The target is adenosylmethionine decarboxylase from Alphaproteobacteria.

Target sequence: MAEQVLQGHGQFMKKGKVFPSKIIVSGSTPVNDYFVEKDGQRFAGIHLLIDFWEAKNLTNRITVENALREAAISANATAINLQLNQYSENGGISGILVLAESHISIHTWPERSFAAIDIFMCGDCNPYDCIAVLKKAFEPGNTTLLERRRGLLP

Starting minibinder sequence: GREITEEDIEELVEELIELIEENGGELTEETIRKLVEYGYEVLKNFSPDAKQYLSYIVLLAIRRYLKRKGLPPKKEETAKIYDRVRELVKEKQ

All structures and binding effects described here come from computation, not from measurement.

## Step 1: Y82H

The starting design is the first reference, and a variant replaces it only by improving on it. Binder Y82, in helix 4, rests against the target's I73. With histidine in its place, predicted affinity is lower, and the mutation is dropped.

H82 still meets I73, and binder Y53 gains a contact with target N66. The smaller, more polar ring probably covers the hydrophobic isoleucine less well than tyrosine does.

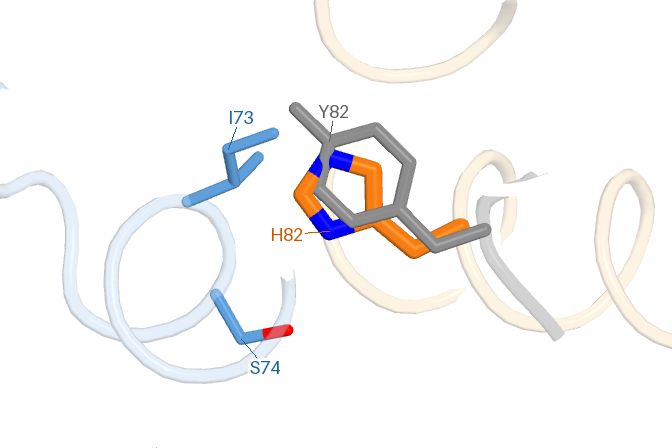
Y82H is shown beside target I73 and S74, with the old side chain in gray, the new one in orange and the target's residues in blue. Only one of the repeated predictions is pictured each time, with dashes for its possible hydrogen bonds; the text follows the consensus of the predictions, so the two can differ.

## Step 2: E3P

Binder E3 lies in a loop near the N-terminus and has no lasting contact with the target. Proline leaves predicted affinity about the same, so the reference stands. P3 is also clear of the interface, and a loop this close to the chain's end can likely accommodate its rigid backbone.

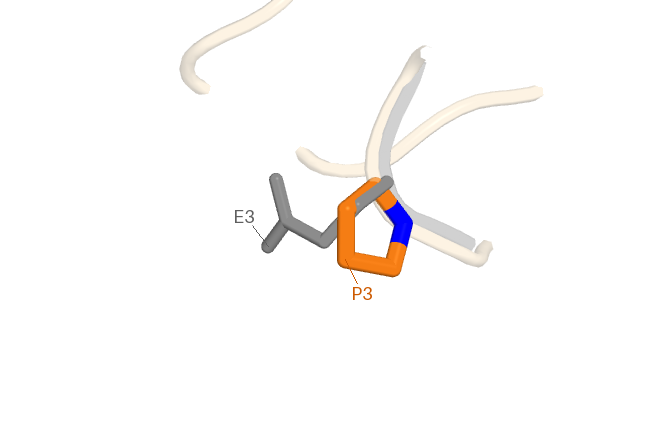
E3P is shown with no target residue near enough to draw.

## Step 3: Q52R + Y53F + Y56R + L60A

All four mutations fall in binder helix 3. Q52 and Y53 both lean on target I62, with Q52 making a backbone hydrogen bond to N66 and Y53 a hydrogen bond to E65. Y56 lies against target R69 and I73 and has a backbone hydrogen bond to E70, while L60 only grazes I73.

Predicted affinity is far lower, and the variant is discarded. It cannot be placed reliably on the target, so its contacts are unknown. Replacing the Y56 ring with a positive charge near target R69 is a plausible cause, but the four effects cannot be separated.

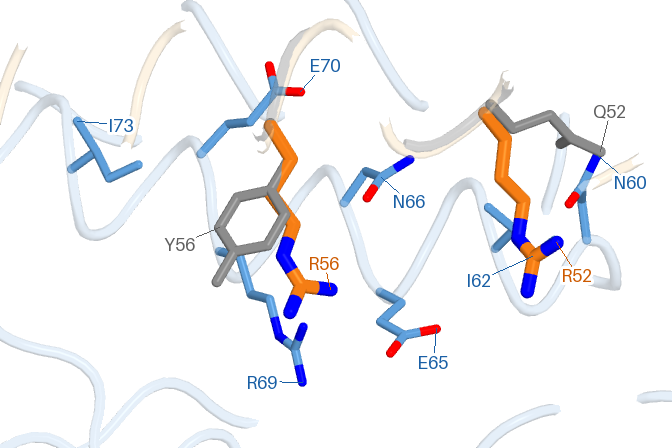
Y56R and Q52R are shown near target N60, I62, E65, N66, R69, E70 and I73, with the variant laid onto the reference pose.

## Step 4: S55A

Binder S55, in helix 3, hydrogen-bonds to target E70. Removing its hydroxyl makes little difference to predicted affinity, and the reference keeps serine.

A55 only brushes E70, and the backbone hydrogen bond from binder Y56 to E70 also disappears. These bonds seem to add little net stability, perhaps because water serves the glutamate about as well, or because alanine's preference for helices offsets the loss.

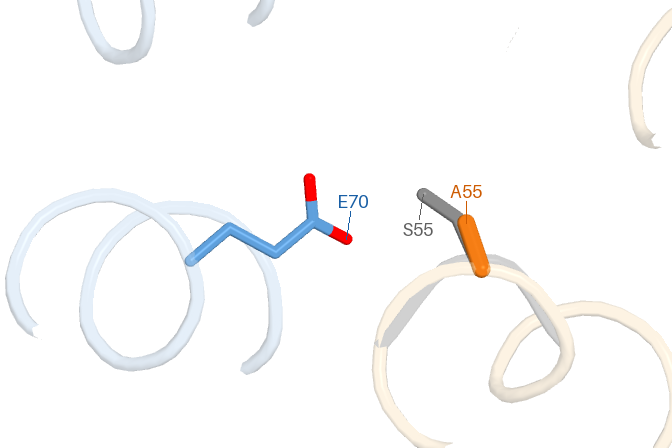
S55A is shown next to target E70.

## Step 5: L60P

Binder L60 sits in the middle of helix 3, in marginal contact with target I73. Proline here gives a far lower predicted affinity and is rejected.

No dependable binding arrangement emerges, which so light a contact hardly explains. Proline lacks the amide hydrogen that a helix needs, so it probably distorts the segment carrying much of the interface.

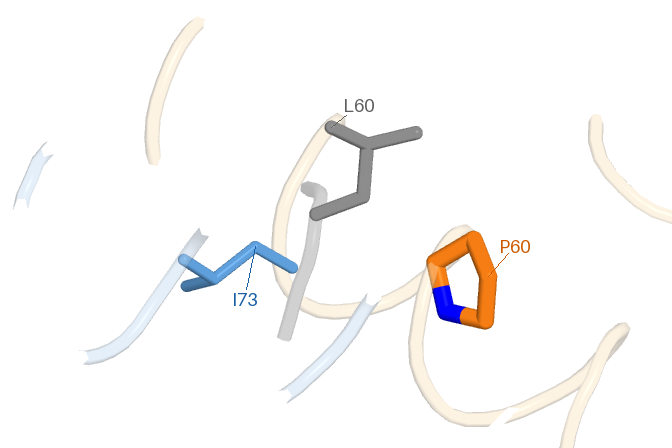
L60P is shown near target I73.

## Step 6: R86A

Binder R86, in helix 4, forms a salt bridge with target E70 and a hydrogen bond with S74, but it also sits close to the like charge of K136. Cutting it back to alanine lowers predicted affinity, so the change is not kept.

A86 makes only a faint contact with K136, while binder L60 settles against I73. Any relief from charge repulsion apparently fails to make up for the lost bonds and bulk.

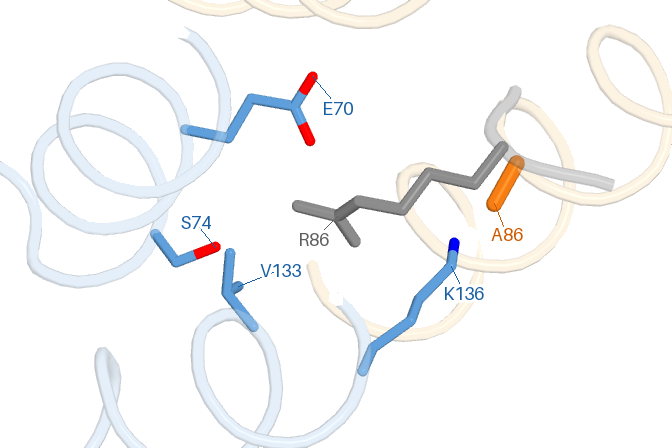
R86A is shown among target E70, S74, V133 and K136.

## Step 7: R86W

The same binder arginine, bonded to target E70 and S74 and close to K136, now becomes tryptophan. Predicted affinity is higher, and this variant becomes the reference.

W86 hydrogen-bonds to E70 and lies against target V133 and K136, although binder R63 loses its packing with target N76. The indole can donate a hydrogen bond while covering nonpolar surface, and it brings no positive charge to the lysine. Taken with the alanine result, this suggests that the site rewards a large side chain that reaches E70, and that a charge is unnecessary.

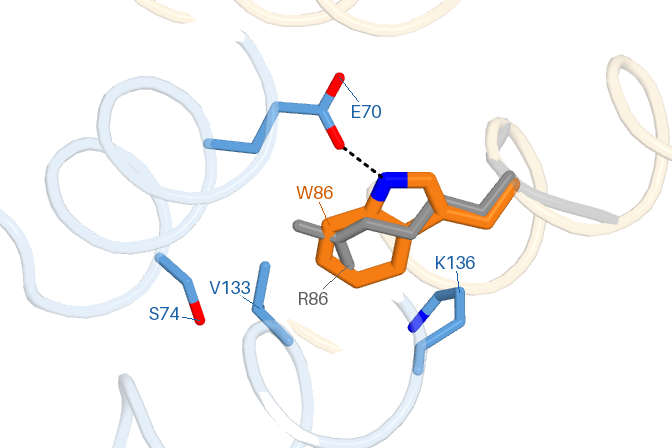
R86W is shown with target E70, S74, V133 and K136, the old binder laid onto the new pose.

## Step 8: Y56S

In the current reference, binder Y56 in helix 3 spans target R69, E70 and I73 and retains its backbone hydrogen bond to E70. With serine, predicted affinity is far lower, and tyrosine stays.

The model finds no convincing placement for this variant. Serine is too short to cover the isoleucine and the aliphatic parts of the two charged side chains, so the ring appears to be a central anchor. Its loss alone could also account for step 3.

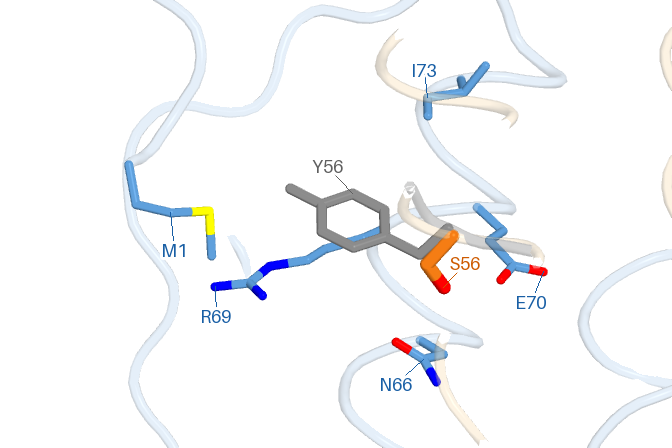
Y56S is shown with target M1, N66, R69, E70 and I73, the variant laid onto the reference pose.

## Step 9: R64K

Binder R64 belongs to helix 3 but does not consistently reach the target. Predicted affinity is essentially unchanged with lysine, and the reference is retained.

K64 keeps the charge and likewise finds no partner. Elsewhere, binder R63 regains contact with target N76 and binder Y82 loses contact with target S74, with no evident net effect.

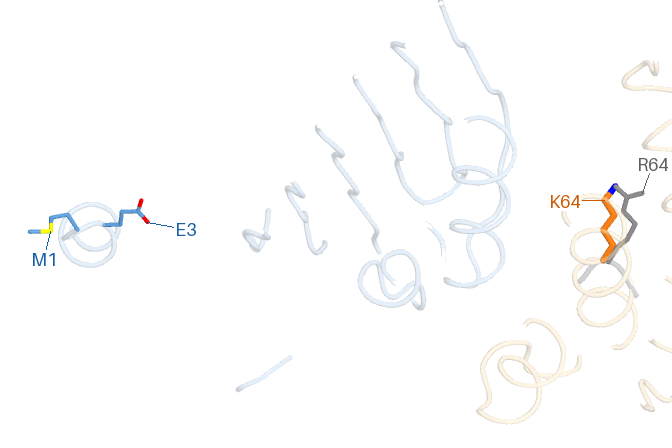
R64K is shown near target M1 and E3.

## Step 10: E10A + R63Q + T78V + D83E

Of these binder residues, only R63 in helix 3 engages the target in the reference. It lies against target I73 and hydrogen-bonds to the backbone of A77 and to target T78. Binder E10 in helix 1 and binder T78 and D83 in helix 4 have no persistent contacts, although D83 paired with target K136 in the starting design.

Together the mutations give a higher predicted affinity, and all four are carried into the new reference. Q63 preserves the I73 contact and the A77 bond but loses the bond to target T78, while A10, V78 and E83 stay out of contact. The contacts do not explain the gain. Better helix stability or packing within the binder is possible, but no single mutation can be credited.

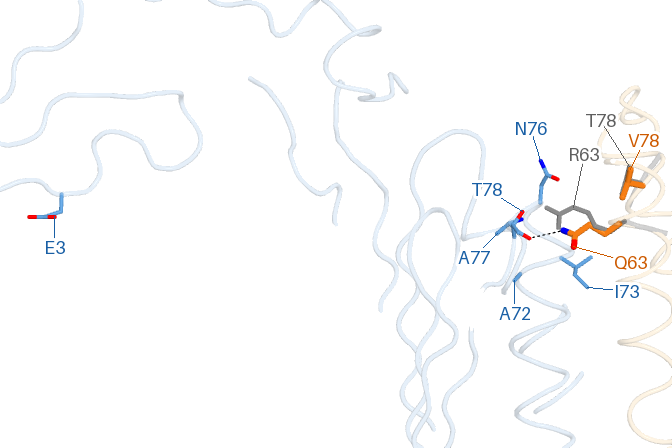
R63Q and T78V are shown with the target's E3, A72, I73, N76, A77 and T78.

## Step 11: G39A

Binder G39 lies in helix 2, away from the interface. Alanine yields about the same predicted affinity and is not adopted. A39 does not reach the target either, and any stiffening of the helix brings no visible benefit.

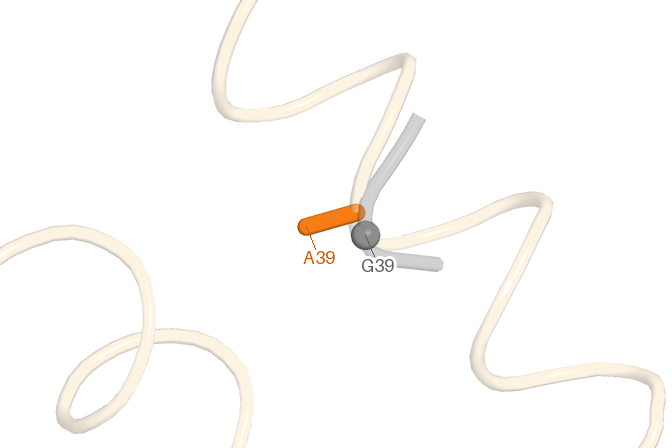
G39A is shown with no target residue in drawing range.

## Step 12: P72K

Binder P72, in the loop before helix 4, has no regular partner on the target. Predicted affinity holds about level with lysine, so the reference is unchanged. K72 also stays off the target, and the loop seems to tolerate the added charge and flexibility.

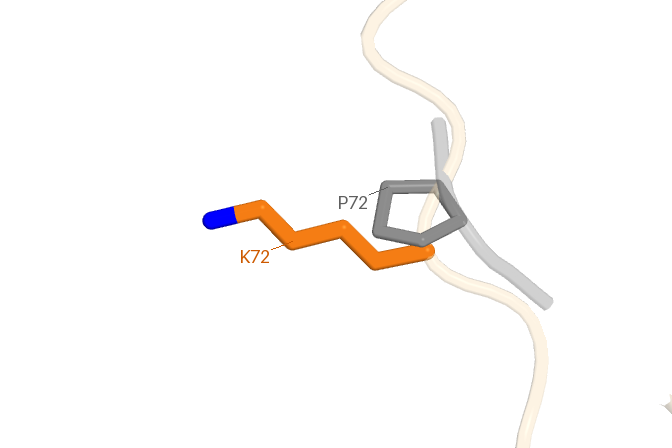
P72K is shown without target residues, as none lies close enough.

## Step 13: E6D + Y53E + Y56N + Q63Y

Binder E6, in helix 1, forms a salt bridge with target R69. In helix 3, Y53 contacts target I62 and E65, Y56 covers R69, E70 and I73, and Q63 meets I73 and the A77 backbone.

This combination has a far lower predicted affinity and is set aside. Its position on the target is too uncertain to assign contacts. Another small polar residue at 56 fits the pattern of step 8, and E53 might be repelled by target E65, but neither effect is isolated here.

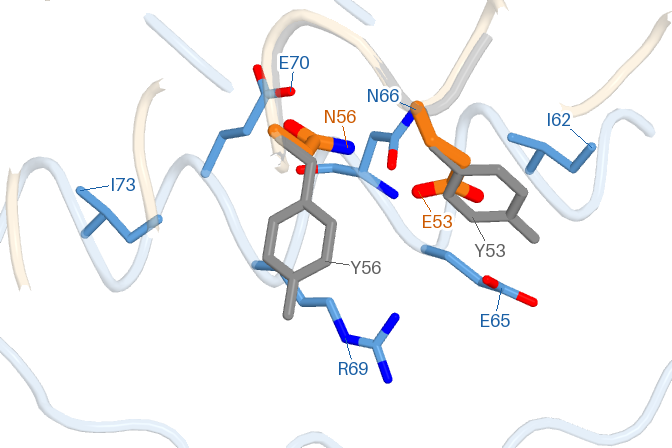
Y56N and Y53E are shown near target I62, E65, N66, R69, E70 and I73, with the variant laid onto the reference pose.

## Step 14: L12V + L19I + V36I + D49E

Binder L12 and L19 in helix 1 and V36 in helix 2 make no sustained target contacts, while D49 in helix 3 rests on target I62. Predicted affinity stays much the same, and none of the mutations is kept.

E49 still touches I62, and the other three remain outside the interface. Each swap preserves the side chain's character, which probably explains the tolerance.

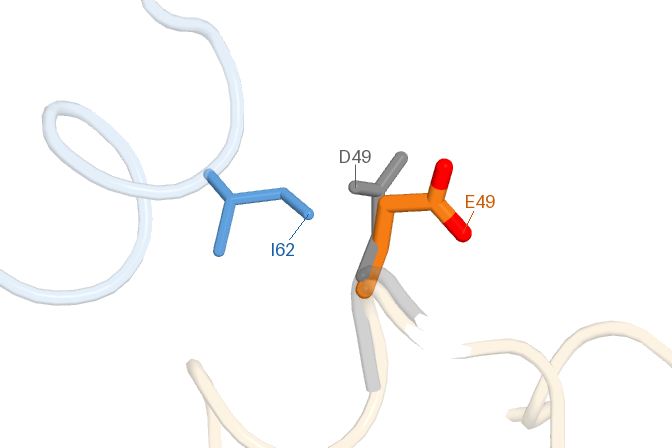
D49E is shown beside target I62.

## Step 15: Q52Y + K75E + Y82K + W86F

Binder Q52, in helix 3, contacts target I62 and N66. In helix 4, K75 forms a salt bridge with target D129, Y82 sits against I73 and S74, and W86 bonds to E70 while covering V133 and K136.

Predicted affinity falls far below that of the reference, which stays in place. No trustworthy complex is obtained. E75 would face a like charge at D129, K82 removes a ring from I73, and F86 has no side-chain donor for E70. Any of these, or the bulkier Y52, could contribute.

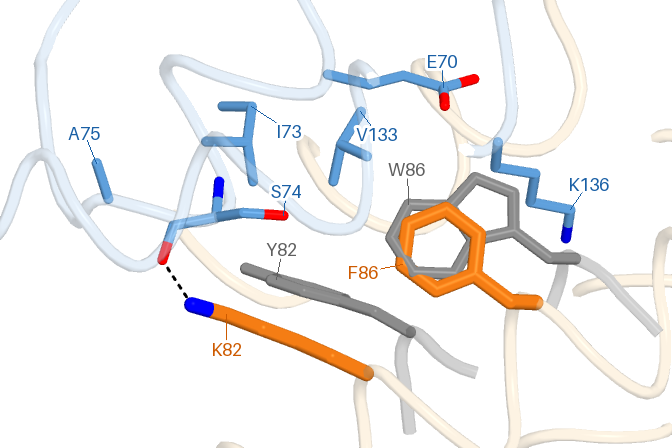
W86F and Y82K are shown with target E70, I73, S74, A75, V133 and K136.

## Step 16: E6D

Binder E6, the helix 1 salt-bridge partner of target R69, is now shortened on its own. There is no appreciable change in predicted affinity, and glutamate is retained.

D6 no longer holds a contact with the target, so the salt bridge appears dispensable. This also makes E6D an unlikely main cause of the loss in step 13.

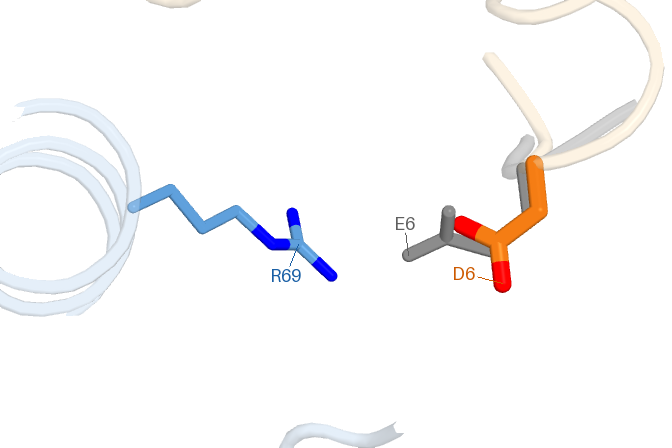
E6D is shown near target R69.

## Step 17: L59M + L60D + K67L + K75F

In binder helix 3, L59 lies against target E70 and I73, L60 skims I73, and K67 just reaches target T78. Binder K75, in helix 4, pairs with target D129. The four mutations leave predicted affinity far lower and are not carried forward.

The variant has no well-defined binding mode. D60 puts a charge with poor helix propensity beside a hydrophobic patch, and F75 cannot form the salt bridge. Both are reasonable suspects, though neither is tested alone.

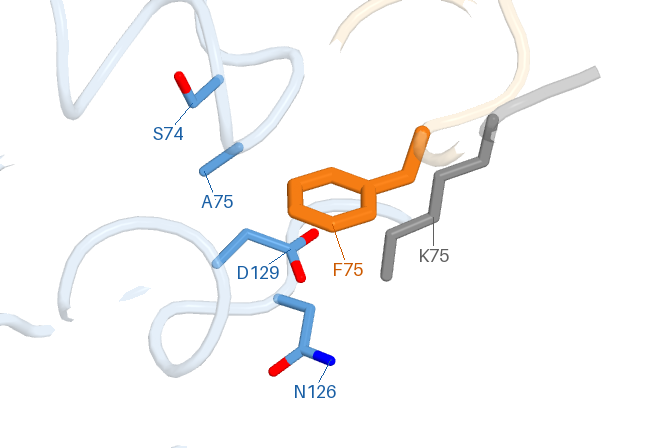
K75F is shown with target S74, A75, N126 and D129, the variant laid onto the reference pose.

## Step 18: Q52M + S55D + L59M + L60E

These mutations run along binder helix 3, where Q52 contacts target I62 and N66, S55 hydrogen-bonds to E70, L59 meets E70 and I73, and L60 lightly touches I73. Predicted affinity is far lower, and the reference stands.

Again the binder cannot be positioned with confidence. D55 would bring a negative charge up to target E70, and E60 another to the edge of I73. The result at 55 remains uncertain, since three other mutations accompany it.

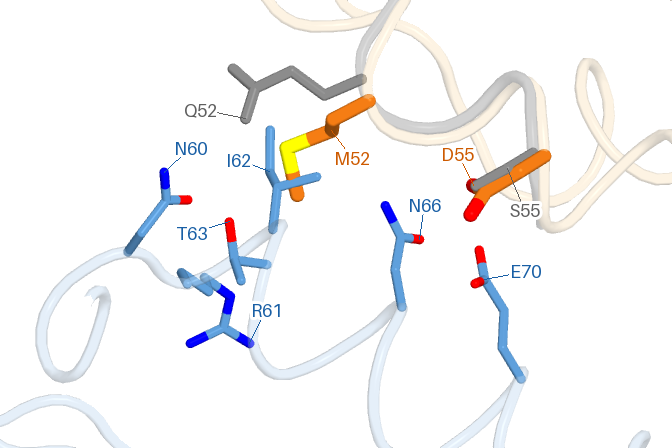
Q52M and S55D are shown near target N60, R61, I62, T63, N66 and E70, with the variant laid onto the reference pose.

## The resulting design

The best design is the reference from step 10, which carries E10A + R63Q + T78V + D83E + R86W. Its predicted affinity is far higher than that of the starting design, and its interface is modelled with confidence.

Final sequence: GREITEEDIAELVEELIELIEENGGELTEETIRKLVEYGYEVLKNFSPDAKQYLSYIVLLAIQRYLKRKGLPPKKEEVAKIYERVWELVKEKQ

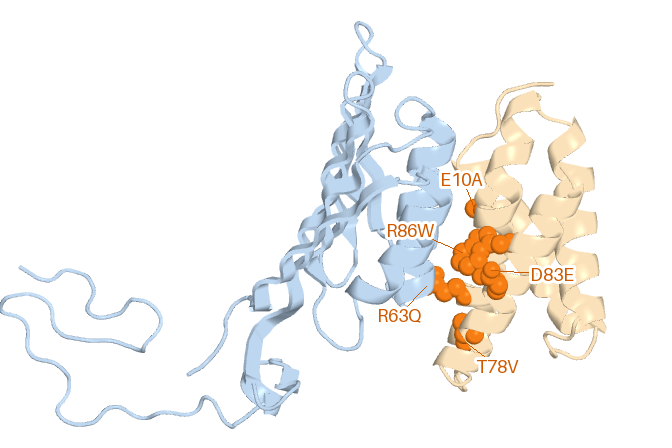
The whole final complex is shown with the target in pale blue, the binder in pale orange and the side chains that differ from the start as orange spheres.

## What the target wants

The predictions favor a binder that lays an unbroken helix 3 along the target helix bearing I62, N66, R69, E70 and I73, with helix 4 reaching S74, D129, V133 and K136. Binder position 56 appears to need a large ring such as tyrosine. At 86, tryptophan is favored over arginine and arginine over alanine, pointing to a bulky hydrogen-bond donor that meets E70 and covers V133 and K136. Tyrosine is preferred to histidine at 82, where it joins binder Y56, L59 and Q63 around target I73.

Binder Q52 and Y53 near target I62, L59 near I73 and K75 opposite D129 are sensible to preserve, although they were changed only in groups. Glutamine suffices at 63 for the bond to the A77 backbone. The salt bridge from binder E6 and the hydroxyl of S55 look optional, and the swaps made only away from the interface bring no predicted gain.

The clearest things to avoid are proline within helix 3 and a small polar residue at 56. On weaker evidence from combined mutations, the predictions also disfavor acidic residues facing target E65, E70 or D129, and charges at binder positions 60 and 82 beside target I73.